Mutating a minibinder against PTS glucose transporter subunit IIA

The target was PTS glucose transporter subunit IIA from Niallia.

Target sequence: MLFKRKSKSVELYAVGNGDLIDIKGVKDQVFSSKLMGEGFAVLPSDGNVFSPIEGDVVSIFNTKHAIGLRSKNGIEILVHMGLDTVELNGEGFELFISENEKVAAGQQIAKMDLDLIKSNGKQTDIIVVITNSSEIKELSIINLGDNVKNSQLVGQINL

Starting binder sequence: ESPLEEFEKLLKKLQKVKPELIVDDEELEKLEEEVEEFIDEFKGDPELAEILRFLLKKVKKKKKKKQ

Every structure and binding outcome described here was computed, and none was measured.

Following Glu50→Tyr and Lys57→Tyr, predicted binding was reduced relative to the starting design, the first reference. Glu50 had rested against target Phe61 and Val86, and Lys57 had formed a salt bridge with target Glu99. Tyrosine could not preserve that charge pairing, but the mutant could not be placed reliably, so the cause remained uncertain.

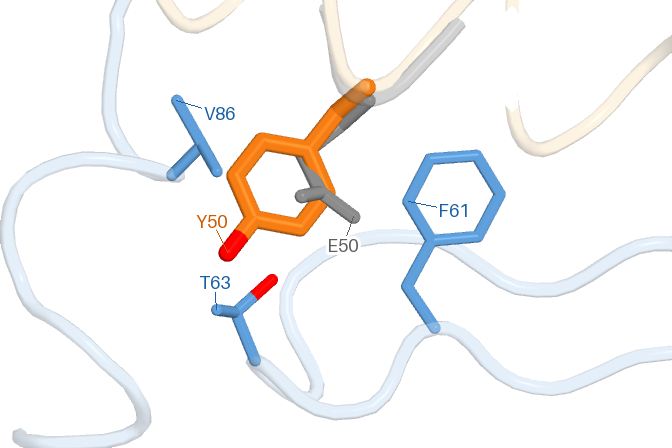
Glu50→Tyr near target Phe61, Thr63 and Val86, with the old side chain gray, the new one orange and target residues blue. These views use one predicted model apiece and draw its polar contacts as dashes; the text counts only contacts that most of the models share.

Predicted affinity for the mutant carrying Glu8→Asp, Glu50→Lys and Phe54→Glu was compromised. In the reference, Glu8 lay against target Leu35, and Phe54 covered target Ser59 and Phe61. No dependable binding geometry emerged. Putting a charge in place of an interface ring was plausibly costly, though all three mutations could have contributed.

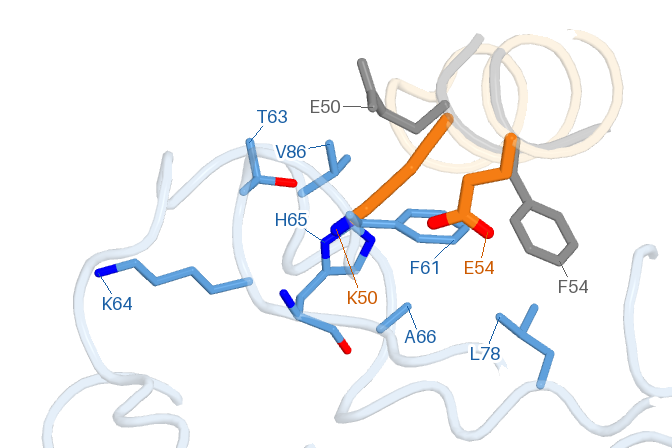
Glu50→Lys and Phe54→Glu, overlaid on the reference pose, near target Phe61, Leu78 and Val86.

With Glu47→Leu, Phe54→Gln and Lys61→Ile, computed affinity was lowered. These mutations removed the Phe54 ring and the groups that had hydrogen-bonded to target His80 (from Glu47) and the target Val58 backbone (from Lys61). The mutant's position on the target was unresolved.

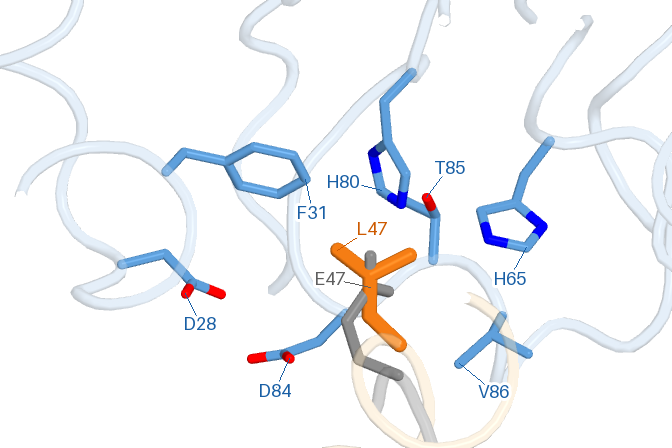
Glu47→Leu, overlaid on the reference pose, near target Asp28, His80 and Asp84.

The Lys61→Asn mutant was predicted to bind about as well as the reference, which was retained. The shorter asparagine lost the hydrogen bond to the target Val58 backbone and found no lasting partner, suggesting that this bond contributed little.

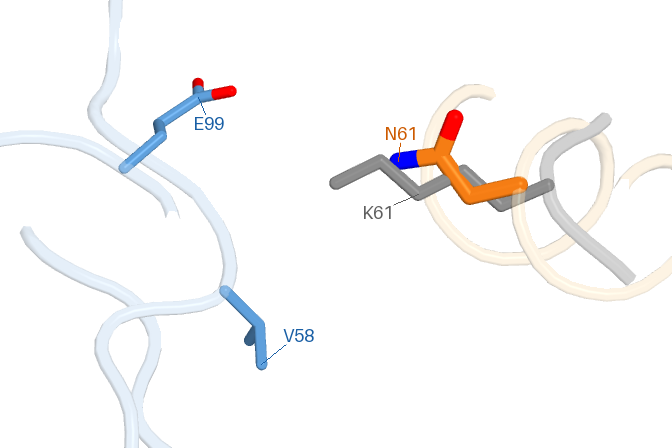
Lys61→Asn near target Val58 and Glu99.

As a result of Ile51→Leu, predicted affinity was gained, and this mutant became the reference. Isoleucine had contacted target Met36, whereas leucine also reached target Phe61. Binder Leu4, Phe7 and Leu55 gained contacts with target Leu35, Val30 and Met36, respectively. Moving the side-chain branch farther from the backbone probably let the nonpolar surfaces fit more closely.

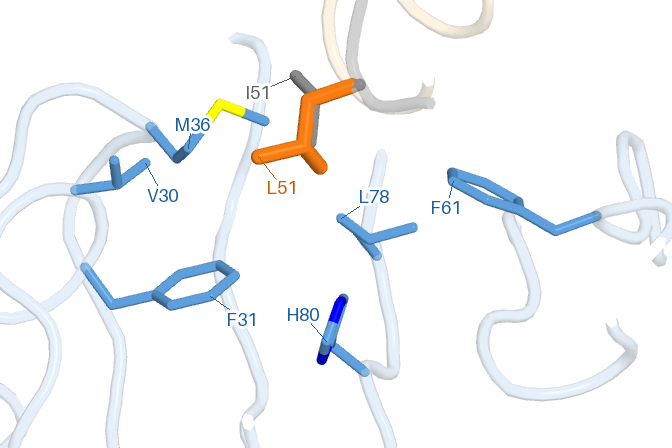
Ile51→Leu among target Phe31, Met36 and Phe61.

Gln15→Asn left modelled binding essentially unchanged and was not kept. Glutamine had only grazed target Leu35 and Thr131, and asparagine grazed Thr131 alone, so there was apparently little to lose at this stage.

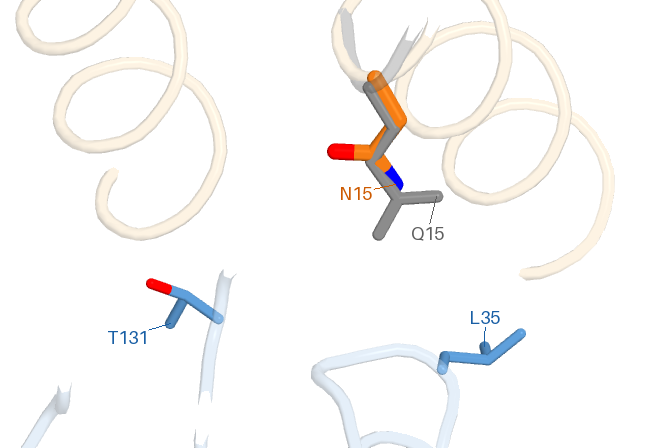
Gln15→Asn near target Leu35 and Thr131.

Following Phe7→Gly, Phe54→Asp and Lys57→Met, predicted binding was greatly reduced. Phe7 had contacted target Val30, Phe54 had covered target Ser59, Phe61 and Leu78, and Lys57 had paired with target Glu99. The mutant had no trustworthy placement, plausibly because it gave up both rings and the charge at once.

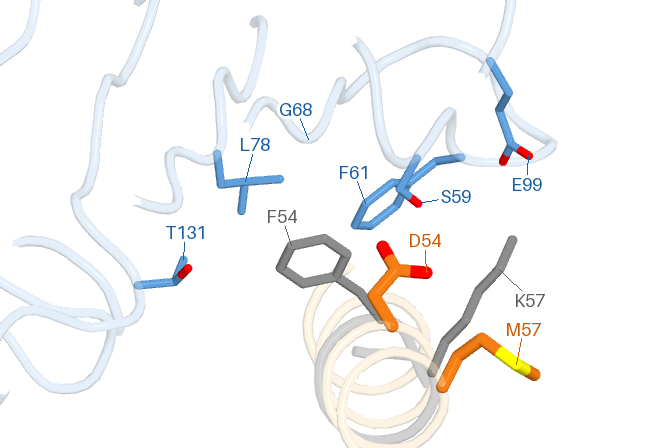
Phe54→Asp and Lys57→Met, overlaid on the reference pose, near target Phe61, Leu78 and Glu99.

Predicted affinity with Glu27→Lys and Pro46→Arg was improved, and both were carried forward. Binder position 27 made no stable target contact in either form. Pro46, early in helix 3, had simply rested on target Val86 and Glu87. Arginine kept those contacts and added a salt bridge to Glu87 and hydrogen bonds to the Val86 backbone and Asn89. Its long, positive side chain suited this acidic patch and was the likelier contributor, although it was not tested alone.

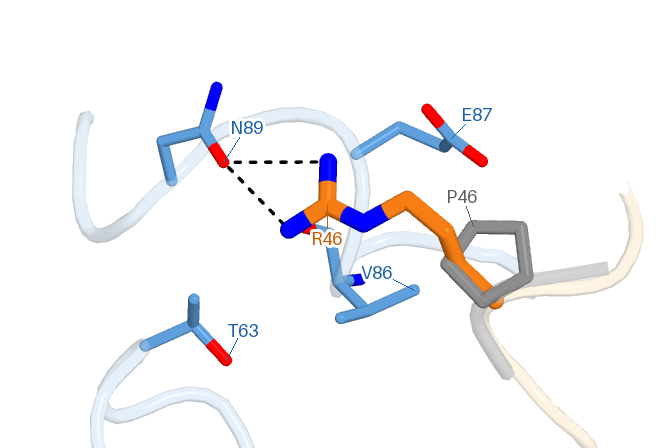
Pro46→Arg near target Val86, Glu87 and Asn89.

With Leu11→Ile, Leu55→Thr and Lys58→Leu, computed affinity was raised, giving a new reference. Binder residue 11 shifted from target Leu35 to Met36, while Thr55 largely withdrew from Met36. Leu58 lay against target Glu76, giving up lysine's salt bridge to it and a hydrogen bond to target Thr131. Meanwhile, binder Gln15 formed hydrogen bonds to the target backbone at Met36 and Thr131, and Phe54 reached target Gly68. A better overall fit may have outweighed the lost polar contacts.

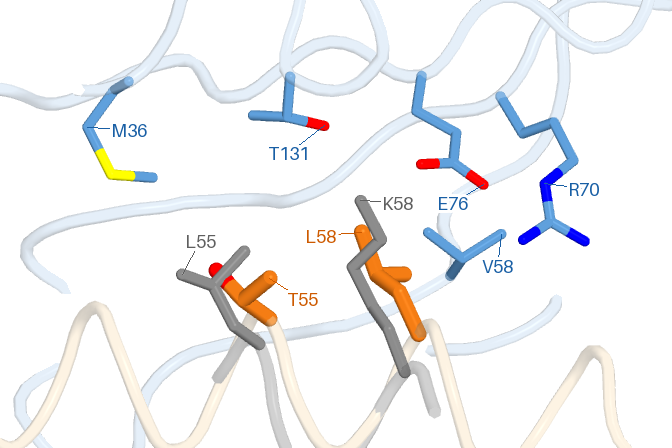
Lys58→Leu and Leu55→Thr near target Met36, Glu76 and Thr131.

The Lys61→Arg mutant was neither clearly stronger nor weaker in prediction and was set aside. Arginine kept the salt bridge that Lys61 by then made with target Glu99, and traded the hydrogen bond to the target Val58 backbone for one to Asn100. As with asparagine, the position appeared tolerant.

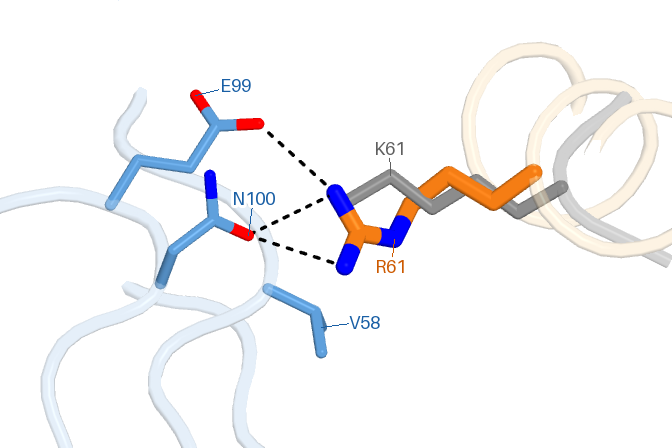
Lys61→Arg near target Val58, Glu99 and Asn100.

As a result of Leu4→Arg and Leu58→Phe, some predicted affinity was lost. Arg4 replaced packing against target Gln29 and Leu35 with hydrogen bonds to Gln29 and Ser33. Phe58 extended beyond target Glu76 to Val58, Gly68 and Leu69, but binder Lys57 lost a hydrogen bond to target Ser59, and Lys61 lost its salt bridge. Either uncovering Leu35 or crowding by the new ring might have offset the added contacts.

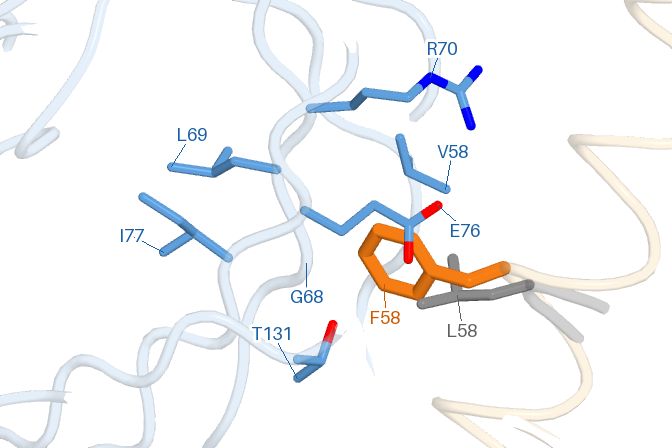
Leu58→Phe near target Val58, Gly68, Leu69 and Glu76.

Glu8→His sharply weakened predicted binding. Glutamate had lain against target Leu35, but histidine made no persistent target contact. Binder Leu4 also lost Leu35, and Lys62 lost its salt bridge to target Glu76. Glu8 may have helped seat helix 1, although these contacts did not fully explain so large a drop.

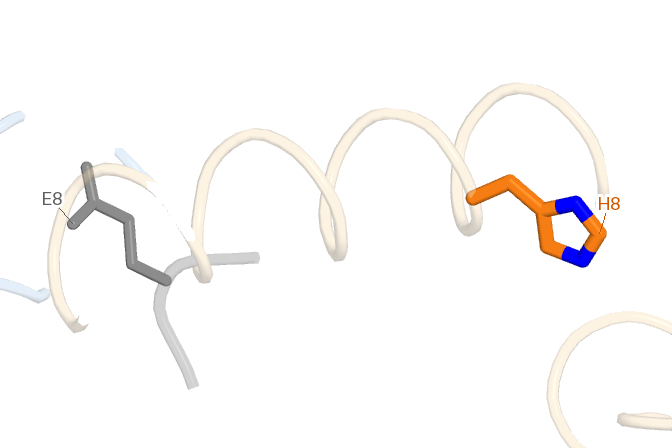
Glu8→His, with the earlier binder overlaid on the new pose and no target residue close enough to show.

Following Glu1→Met, predicted binding was effectively unaltered, and the reference stood. Neither side chain at the binder's N-terminus engaged the target steadily.

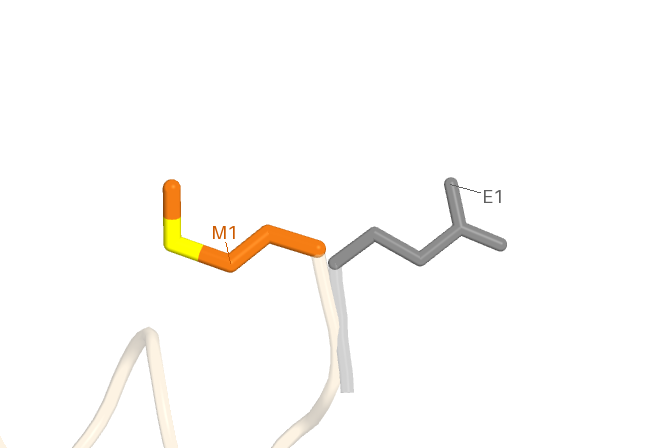
Glu1→Met, with no target residue close enough to show.

Predicted affinity with Gln15→Trp, Arg46→Tyr and Leu51→Ile was severely compromised. The mutations replaced the glutamine that bonded to the target backbone, removed the arginine that paired with target Glu87, and reversed the earlier gain at position 51. With no reliable model of the complex, their effects could not be separated.

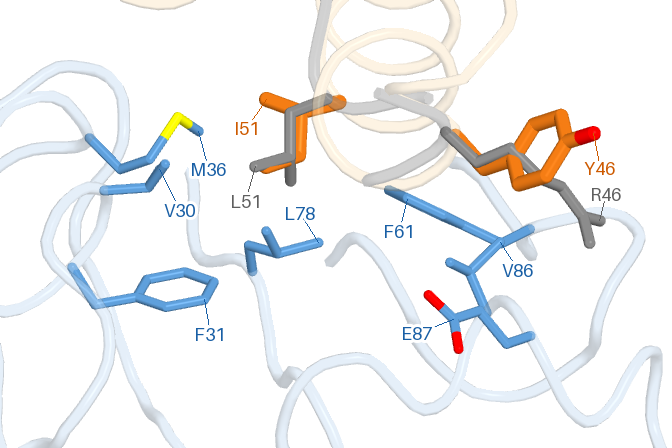
Leu51→Ile and Arg46→Tyr near target Met36, Phe61, Val86 and Glu87.

With Phe7→Met, computed affinity was lowered. The ring had spanned target Val30, Leu35 and Met36, whereas methionine retained only Leu35. Neighboring binder residues Leu4, Ile11 and Gln15 also lost contacts. This patch seemed to need a broad, rigid side chain, which a flexible nonpolar one could not replace.

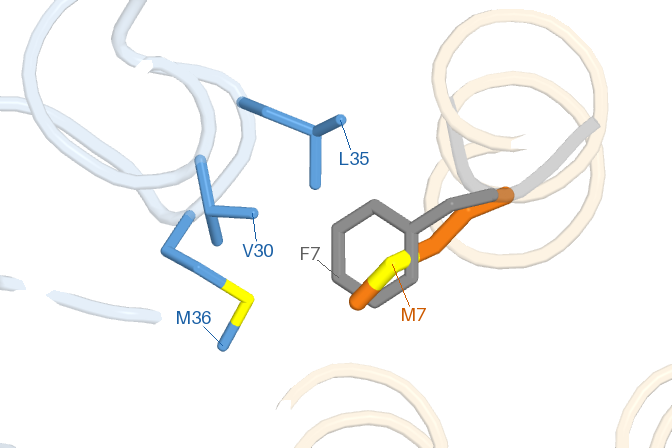
Phe7→Met near target Val30, Leu35 and Met36.

The mutant combining Arg46→Trp, Glu47→Lys and Lys62→Asn was predicted to be a weaker binder than the reference. Glu47 had sat close to the like charges of target Asp28 and Asp84, and lysine formed salt bridges with both. However, Trp46 merely leaned on target Glu87, losing arginine's polar contacts, and Asn62 exchanged a salt bridge to target Glu76 for hydrogen bonds to Arg70 and Glu76. These losses may have masked a benefit at position 47.

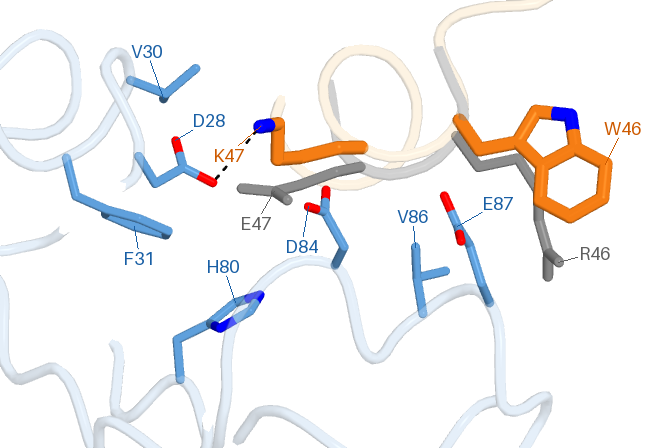
Glu47→Lys and Arg46→Trp near target Asp28, Asp84, Val86 and Glu87.

As a result of Phe7→Leu, Glu8→Arg and Arg46→Ile, much predicted affinity was lost. No credible bound arrangement was obtained. Positions 7 and 8, both facing target Leu35, had each proved sensitive alone, and isoleucine could not reproduce arginine's bonds around target Glu87.

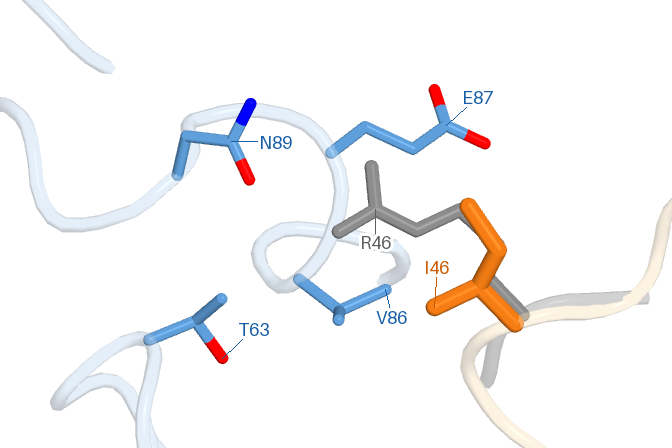
Arg46→Ile near target Val86, Glu87 and Asn89.

Together, Leu4→Phe, Pro19→Ala and Glu47→Gln strengthened predicted binding and were kept. Phe4 added target Val30 to leucine's contacts with Gln29 and Leu35. Neutral Gln47 hydrogen-bonded to target Asp28 and the Asp84 backbone, presumably relieving glutamate's repulsion. Ala19 only brushed target Ser134 and Glu135, but nearby binder Lys18 gained a salt bridge to target Glu76 and a hydrogen bond to the Thr131 backbone. Some contacts with target Met36 and Phe61 were lost, and no single mutation could be credited with the net gain.

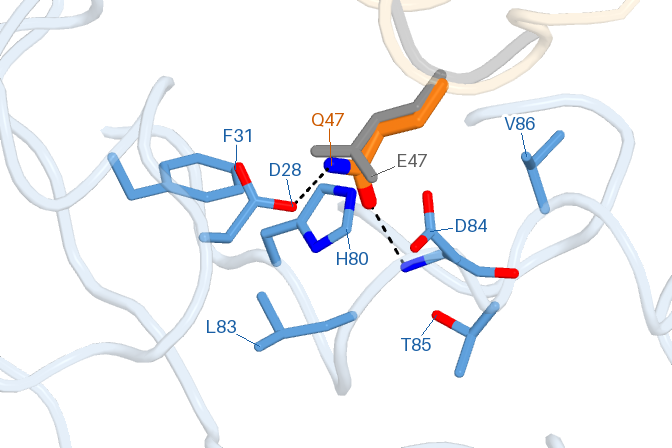
Glu47→Gln near target Asp28, His80 and Asp84.

This mutant was the best overall, with a confidently modelled interface and far stronger predicted binding than the starting design.

Final binder sequence: ESPFEEFEKLIKKLQKVKAELIVDDEKLEKLEEEVEEFIDEFKGDRQLAELLRFTLKLVKKKKKKKQ

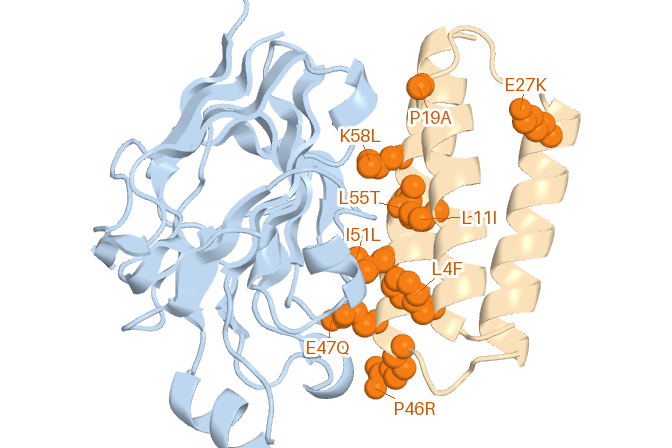
The final complex, with the target pale blue, the binder pale orange and side chains that differ from the start as orange spheres.

The predictions favored a binder that covered the target's nonpolar surface with helices 1 and 3. In helix 1, Phe4 and Phe7 lay over target Val30 and Leu35, Glu8 against Leu35, and Ile11 against Met36. In helix 3, Leu51 met target Phe31 and Met36, and Phe54 covered Phe61 and Leu78. Single mutations supported phenylalanine at 7, glutamate at 8 and leucine at 51, while the other preferences rested on combined mutations and contacts.

Around this core, the predictions favored positive or neutral polar side chains facing the target's acidic residues: binder Arg46 near Glu87, Gln47 near Asp28 and Asp84, Lys18 near Glu76, and Lys57 near Glu99. Binder positions 1 and 61 tolerated the single changes tried. The changes to avoid, by prediction, were removing the rings at 7 or 54, replacing Glu8 or Arg46, and placing a negative charge beside the target's aspartates.